Reading a nanobody interface on a cold-shock domain protein

The surface in question is a set of strands, flanking loops and a bit of helix on a cold-shock domain (CSD) protein from Rhodospirillales. The binder is a nanobody, whose framework supports the loops CDR1, CDR2 and CDR3. All structures and binding effects here are predicted from modelled interfaces, not measured.

Target: MSDYQGDGGDVREVRGKIKWFRADKGYGFVTPADGSSDVFLHISALKDAGLQDAPEGSSIHCEVGQGRKGIQVLRIISLDTSTATARPPRRPSMPPRMSDH

Starting nanobody: QVQLVESGGGLVQAGGSLRLSCAASGNLFDVYAMGWYRQTPGSQRELVATIRSVGGNFAGNTNYVDSVKGRFTISGDNAKNTVYLQMSSLKPEDTAVYYCNLGDLLSLYSDEDDYWGQGTQVTVSS

Here is the predicted structure of the unmutated complex.
């Protein structure tokens, strides 16, 4: 963790759910459990945490604060995908090999 | 390239209202913020209000500096790629040059990649 420099902002810990995330577009949103406004999630925060995706409905614990253009996720503390909302995979969801649907 | 065209400034008495417009054209990003900063002589530019566009929709993800909350409202017109700042209950301290700004939210880089309007003077007389 860097010492603060020029951010002047309030960083807070937030628990919530992934509202949606589009890994192909590099962004998504978190819905905080306390009912506050949705928080912008950039793919860089996932990559910094060693993650590649944030499935809808996953439980997230993160630090949130003021970015250049509004409140965003600054750092992911943990992501629990066991709570993810099931949805049908896009077709095809995996490379076809010898199997068909 | 993005170009920004601003309008709507002027002189108004304290307690009055003005509406600023900023129309964006060019190759817009998939997710970006638009809004206004303001500046008085000898000071740094101050954020006033921003609104986010996601997939071409200005969906009410707004941010305001505390001094304008409850008095200013930012909104967008998706069809025109235009944002509006409705300024009400204006005070002499709102006197400034207002600059439209557009920034790509997927860029991890600096403000130098933002787009800026030419600036619009707002003067609030007491």
């Amino acid at each position: 963790m860097s010492d603060y420099q020029g951010d002047g902002g309030d960083v807070r810990e937030v628990r919530g759910k992934i509202k949606w995330f589009r890994a192909d577009k590099g962004y998504g949103f978190v819905t905080p459990a306390d009912g506050s406004s949705d928080v912008f999630l950039h793919i860089s925060a996932l990559k910094d945490a060693g993650l590649q995706d944030a499935p809808e409905g996953s439980s997230i614990h993160c630090e949130v604060g003021q970015g250049r253009k509004g409140i965003q996720v600054l750092r992911i503390i943990s992501l629990d995908t066991s709570t993810a909302t099931a949805r049908p995979p896009r077709r095809p969801s995996m490379p076809p090999r010898m199997s068909d649907h | 390239q993005v170009q920004l065209v601003e309008s709507g400034g002027g002189l108004v008495q304290a307690g009055g209202s003005l509406r600023l417009s900023c129309a964006a054209s060019g190759n817009l990003f998939d997710v970006y913020a638009m809004g206004w900063y303001r500046q008085t002589p000898g000071s740094q530019r101050e954020l006033v209000a921003t609104i986010r566009s996601v997939g071409g929709n200005f969906a009410g993800n707004t941010n305001y500096v505390d001094s304008v909350k409850g008095r200013f409202t930012i909104s967008g017109d998706n069809a025109k790629n235009t944002v509006y700042l409705q300024m009400s209950s204006l005070k002499p301290e709102d006197t400034a040059v207002y600059y439209c700004n557009l920034g790509d939210l997927l860029s991890l880089y600096s403000d130098e990649d933002d787009y800026w309007g030419q600036g619009t003077q707002v003067t609030v007389s007491s």

Residues are numbered sequentially along each chain, not by an antibody convention. Each candidate adds mutations to the current lead, the best nanobody so far, which at first is the starting one.

Candidate 1. R52N changes Arg52 in CDR2, whose contacts are unknown because the starting nanobody has no reliable pose. If it acquires R52N, which way does predicted binding move? Result: Sharply upward, and this becomes the current lead. Asn52 hydrogen-bonds to the backbone of target Ile71. A short amide probably reaches that backbone neatly, where a long, charged arginine fits poorly.

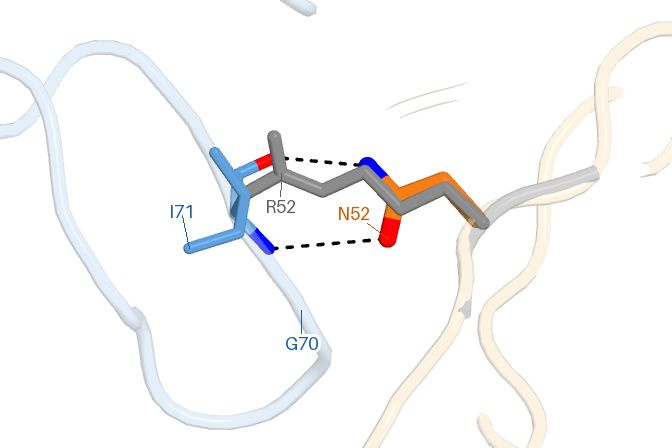
R52N near target Gly70 and Ile71, with the old binder laid onto the new pose, the old side chain gray, the new one orange and target residues blue. Each close-up shows one of several predicted models, with close polar atoms joined by dashes; the text goes by what most predictions agree on, which may be fewer bonds.

Candidate 2. L106G removes a CDR3 side chain that rests on target Tyr27 and Phe40, at a position whose backbone hydrogen-bonds to target His42. Is the variant predicted to be less sticky? Result: Yes, much less, so the lead stays. No reliable pose emerges. Glycine likely leaves the aromatic rings uncovered and loosens the backbone that meets His42.

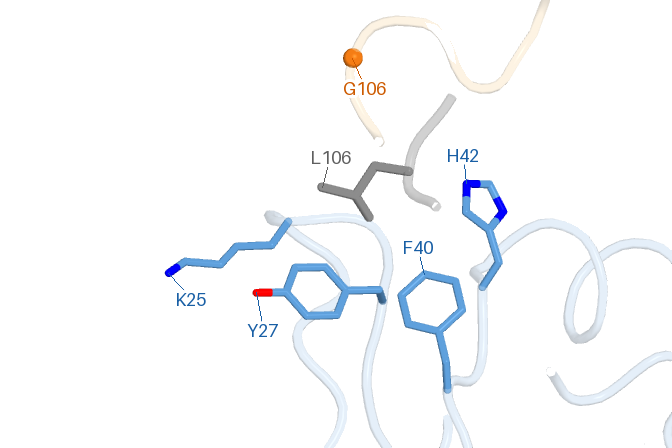
L106G on the earlier design's pose, with target Tyr27, Phe40 and His42.

Candidate 3. D30L+L105I+D113Y alters CDR1 and CDR3. Asp30 grazes target Tyr27, Leu105 lies against target Phe40 and Lys69, and Asp113 brushes that same lysine. What is the expected effect on affinity? Result: Predicted affinity falls steeply, and the set is dropped. The model finds no dependable pose. Isoleucine's branching near the backbone might spoil the fit at 105, but the lost negative charges could matter as well.

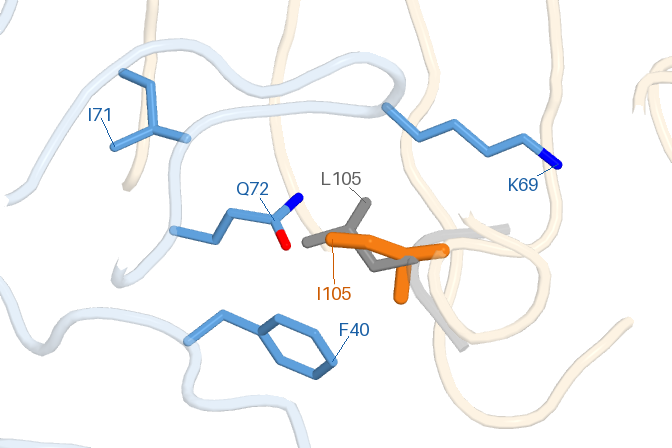
L105I with target Phe40, Lys69, Ile71 and Gln72.

Candidate 4. N52F+Y109S replaces Asn52, which bonds to the target's Ile71 backbone, and CDR3's Tyr109, which has no steady partner. Would this pair give a firmer modelled hold? Result: No, a less firm one, and the lead is unchanged. Phe52 settles on target Phe29 and Phe40, Val54 gains target Tyr27, and Ser109 skims target Arg68. However, the Ile71 backbone bond goes, Leu47 and Thr50 lose target Gln66, and Asn61 loses its packing on Ile71. The new aromatic contacts seem not to repay those losses.

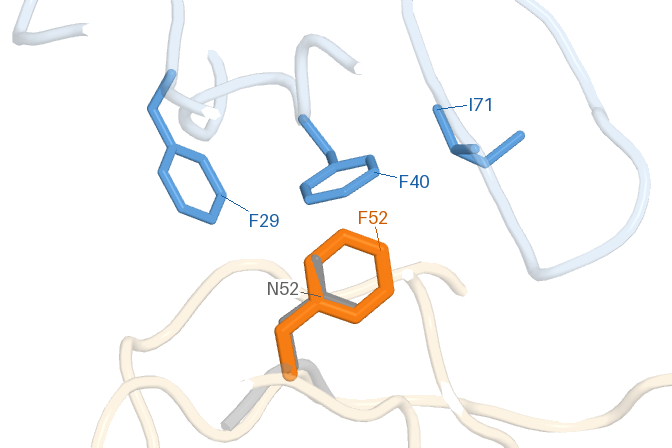
N52F with target Phe29, Phe40 and Ile71, the old binder laid onto the new pose.

Candidate 5. L108R+Y109W changes CDR3's Leu108, which leans on target His42, and the unengaged Tyr109. Does this reduce the predicted hold? Result: Yes, greatly, so neither is kept. Arg108 still meets His42 and adds hydrogen bonds to target Ser44 and Gln72, while Trp109 only brushes target Ser44 and Arg68. These contacts do not explain the decline.

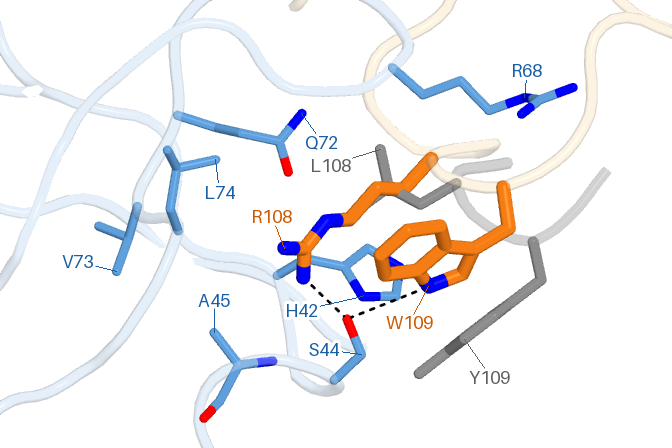
L108R and Y109W with target His42, Ser44, Arg68 and Gln72.

Candidate 6. V31I+L108Y+Y109H involves CDR1's Val31, nestled against target Tyr27, Phe29 and Phe40, along with Leu108 on target His42 and the partnerless Tyr109. True or false: variant and lead are predicted to bind about equally? Result: False; the variant is predicted to bind far worse and is set aside. It has no trustworthy pose. Larger side chains at 31 or 108 may crowd the interface, though no single mutation can be blamed.

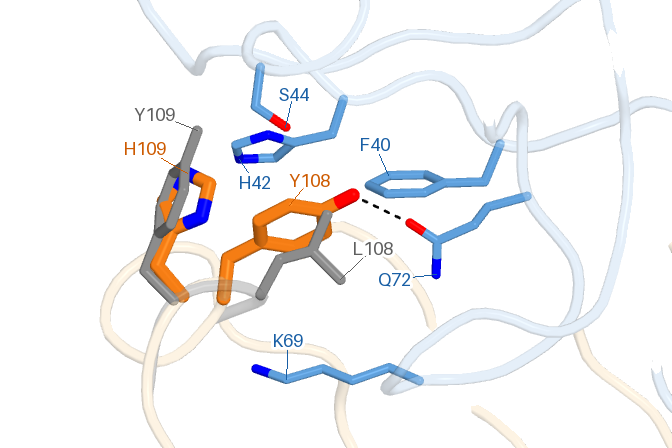
L108Y and Y109H with target Phe40, His42, Ser44 and Gln72.

Candidate 7. V31W+L106W+L108Q replaces Val31 and Leu106, which both cover target Tyr27 and Phe40, and Leu108 beside target His42. If the lead acquires them, where does computed binding go? Result: Far downward, leaving the lead in place. The variant does not dock convincingly. Tryptophans may be too bulky for space that valine and leucine already fill, and glutamine offers His42 less nonpolar surface.

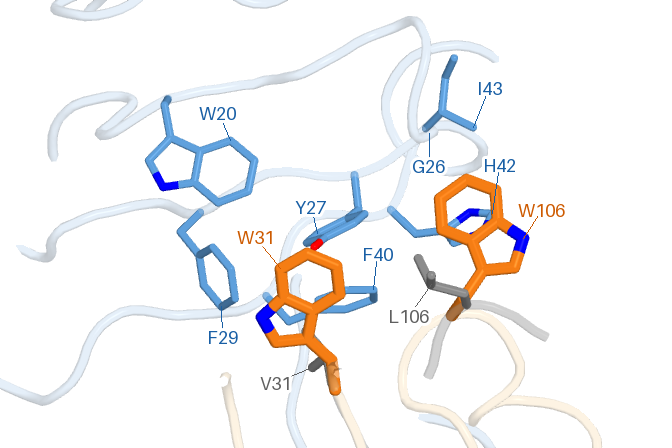
V31W and L106W on the earlier design's pose, with target Tyr27, Phe29, Phe40 and His42.

Candidate 8. S53A+V54W changes CDR2, where Ser53 makes no lasting contact and Val54 sits on target Phe29. Does the binder become less sticky in the model? Result: No, it is predicted to be stickier, and it takes over as the current lead. Trp54 spans target Phe29 and Phe40, while Ala53 stays clear of the target. The broad indole ring is the likelier contributor, although the mutations are not tested separately.

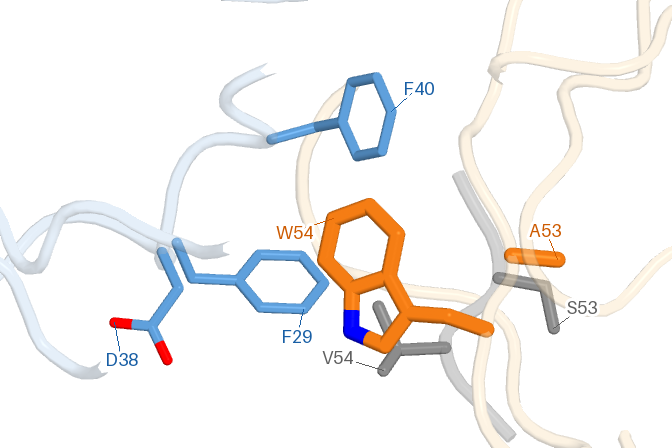
S53A and V54W with target Phe29, Asp38 and Phe40.

Candidate 9. Y109G strips the side chain from Tyr109, which still lacks a steady contact. How does predicted affinity respond? Result: There is no discernible effect, and the lead keeps tyrosine. Gly109 grazes target Arg68, and Trp54 loses its contact with target Phe40 at no evident cost. The tyrosine ring apparently contributes little.

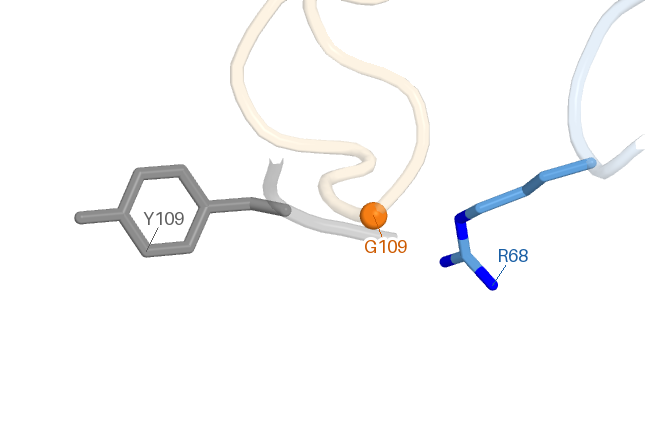
Y109G with target Arg68.

Candidate 10. T50K+Y109F replaces CDR2's Thr50, which hydrogen-bonds to target Gln66, and removes the hydroxyl from the unattached Tyr109. Would the modelled grip be firmer with these mutations? Result: No, far weaker, and both are discarded. No stable placement is found. Since 109 tolerates even glycine, suspicion falls on Lys50, which may be too long for the space beside Gln66.

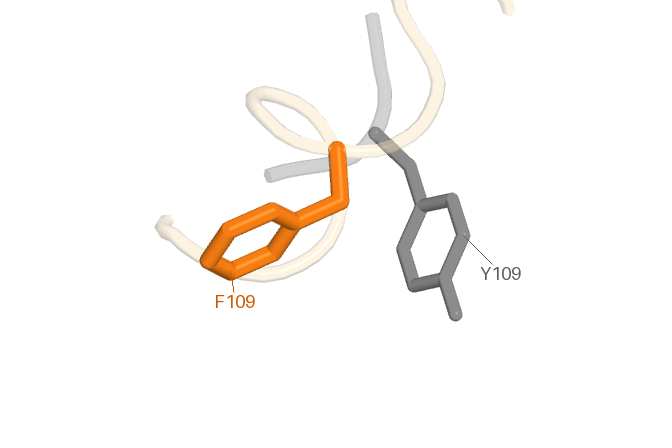
Y109F on the earlier design's pose, with no target residue close enough to be drawn.

Candidate 11. Y109E puts a negative charge in place of Tyr109, which holds no target residue steadily. Does it weaken the computed hold? Result: No, the hold is about the same, and the lead stands. Glu109 makes only glancing contact with target Arg68. The opposite charges form no salt bridge, perhaps because both remain exposed to water.

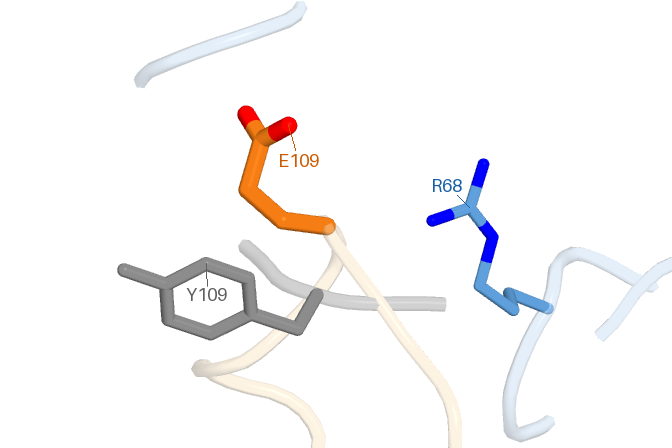
Y109E with target Arg68.

Candidate 12. G103D adds an acidic side chain to CDR3 where Gly103 lightly touches target Lys69. True or false: this variant and the lead should bind about equally in the model? Result: False; predicted binding is much worse, so glycine stays. The pose becomes unreliable despite the promising charge pairing. There may be no room for aspartate, or the loop may need glycine's backbone freedom.

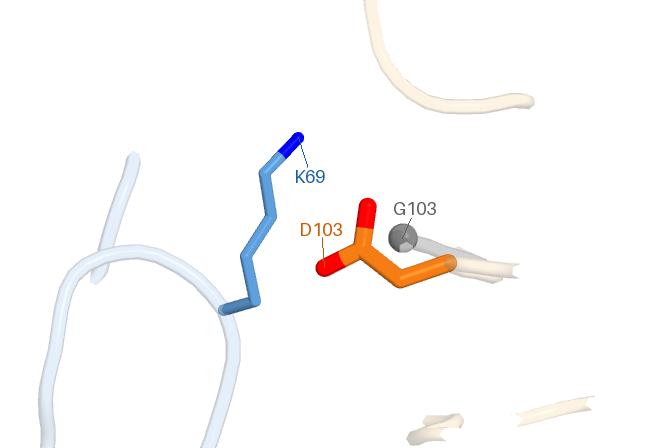
G103D on the earlier design's pose, with target Lys69.

Candidate 13. W54N+L106S replaces Trp54, on target Phe29 and Phe40, and Leu106, which covers target Tyr27 and Phe40 and bonds through its backbone to target His42. Which way would predicted binding move? Result: Steeply downward, and the pair is rejected. No credible pose remains. Small polar side chains probably cover the aromatic patch poorly, in keeping with L106G.

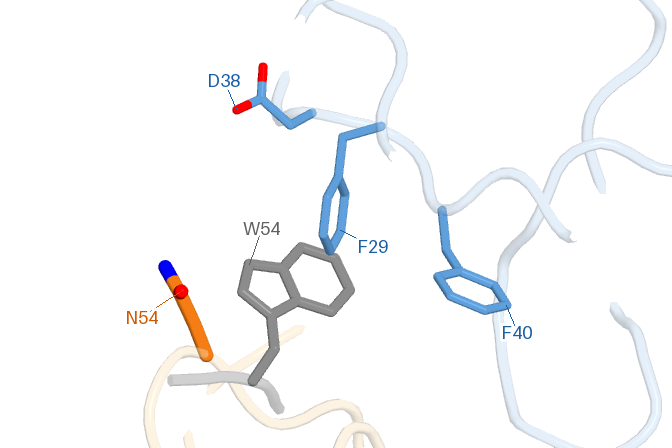
W54N with target Phe29, Asp38 and Phe40.

Candidate 14. A33T+Y109K+D111T changes CDR1's Ala33, which skims target Lys69 and Gly70, the unengaged Tyr109, and CDR3's Asp111, which grazes target Lys69. Is this variant expected to be less sticky? Result: No, it is predicted to be stickier and becomes the current lead. Thr33 presses against target Lys69 and Gly70, the Lys109 backbone hydrogen-bonds to that lysine, and Thr111 brushes it and target Arg68. Meanwhile Ser110 gives up its own backbone bond to target Lys69, and Leu106 loses target Phe40. A snugger fit around the target loop may explain the gain, but the credit cannot be divided.

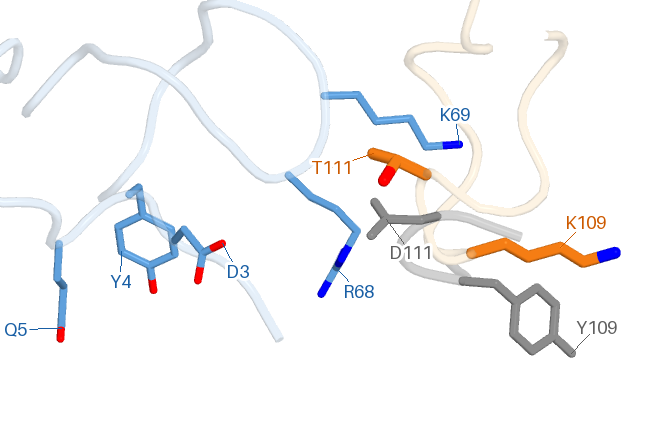
Y109K and D111T with target Tyr4, Arg68 and Lys69.

Candidate 15. T50S removes a methyl group from Thr50, the hydrogen-bond partner of target Gln66. What does it do to computed affinity? Result: Nothing discernible, and the lead retains threonine. Ser50 only brushes target Gln66 and Gly70, without the hydrogen bond. Considered alongside the Lys50 variant, this suggests that small size matters more here than the bond.

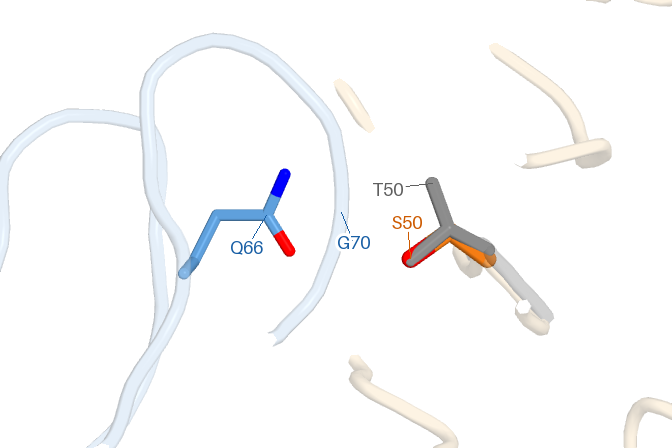
T50S with target Gln66 and Gly70.

Candidate 16. T33H+K109Q replaces Thr33, set against target Lys69 and Gly70, and Lys109, whose backbone bonds to that target lysine. Would the binder be predicted to hold more firmly? Result: No, much less firmly, so the lead stays. His33 touches target Lys69 and bonds to its backbone but leaves Gly70. The Gln109 backbone bonds to target Arg68 instead, and Leu106 regains target Phe40. Histidine may be too large to tuck against the loop, though the contacts do not account for so large a fall.

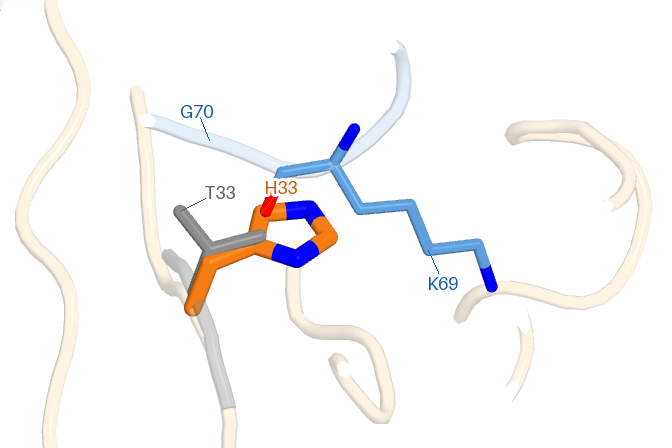
T33H with target Lys69 and Gly70.

Candidate 17. W54R swaps Trp54, which lies across target Phe29 and Phe40, for arginine. Does this reduce the modelled hold? Result: Yes, severely, and tryptophan is kept. The variant has no dependable pose. Arginine can stack on aromatic rings, but valine and tryptophan both serve here, so the site probably prefers a hydrophobic side chain.

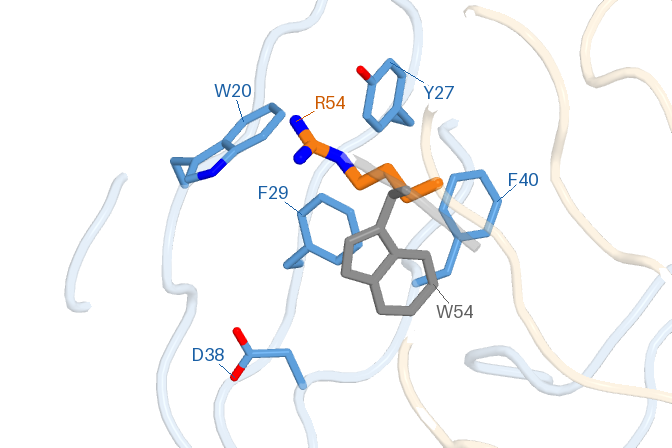
W54R on the earlier design's pose, with target Tyr27, Phe29, Asp38 and Phe40.

The best design overall is candidate 14, carrying A33T+R52N+S53A+V54W+Y109K+D111T. It has a confidently modelled interface and is predicted to bind far better than the starting nanobody.

Final nanobody: QVQLVESGGGLVQAGGSLRLSCAASGNLFDVYTMGWYRQTPGSQRELVATINAWGGNFAGNTNYVDSVKGRFTISGDNAKNTVYLQMSSLKPEDTAVYYCNLGDLLSLKSTEDDYWGQGTQVTVSS

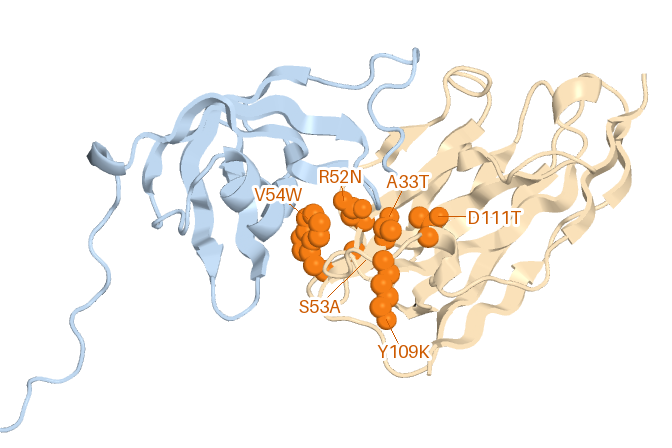
The whole final complex, with the target pale blue, the binder pale orange and side chains that differ from the start as orange spheres.

What does this target want from a binder? On its Tyr27, Phe29, Phe40 and His42, the predictions favor hydrophobic cover: valine at binder position 31, tryptophan at 54, and leucines at 105, 106 and 108. The evidence is most direct for 54 and 106, since the others change only in combinations.

Along the target stretch from Gln66 to Ile71, they favor compact residues: asparagine at 52 to bond to the Ile71 backbone, threonine or serine at 50, glycine at 103 and, less certainly, threonine at 33. Position 109 tolerates quite different side chains, and its bond in the final design comes from the backbone.

Other contacts are modelled but never tested by mutation. Binder Asp114 forms a salt bridge with target Lys69. In the framework, Leu47 and Asn63 meet target Gln66, Asn61 bonds to the backbone of target Asp38, and the binder's own Lys69 pairs with target Asp10, which also lies near the like-charged binder Asp66.

The predictions argue against arginine at 52 or 54, glycine at 106 and aspartate at 103. More tentatively, they disfavor bulky residues at 31, 33, 50 and 52, and replacing Leu108. Extra hydrogen bonds or a nearby opposite charge do not by themselves promise better predicted binding.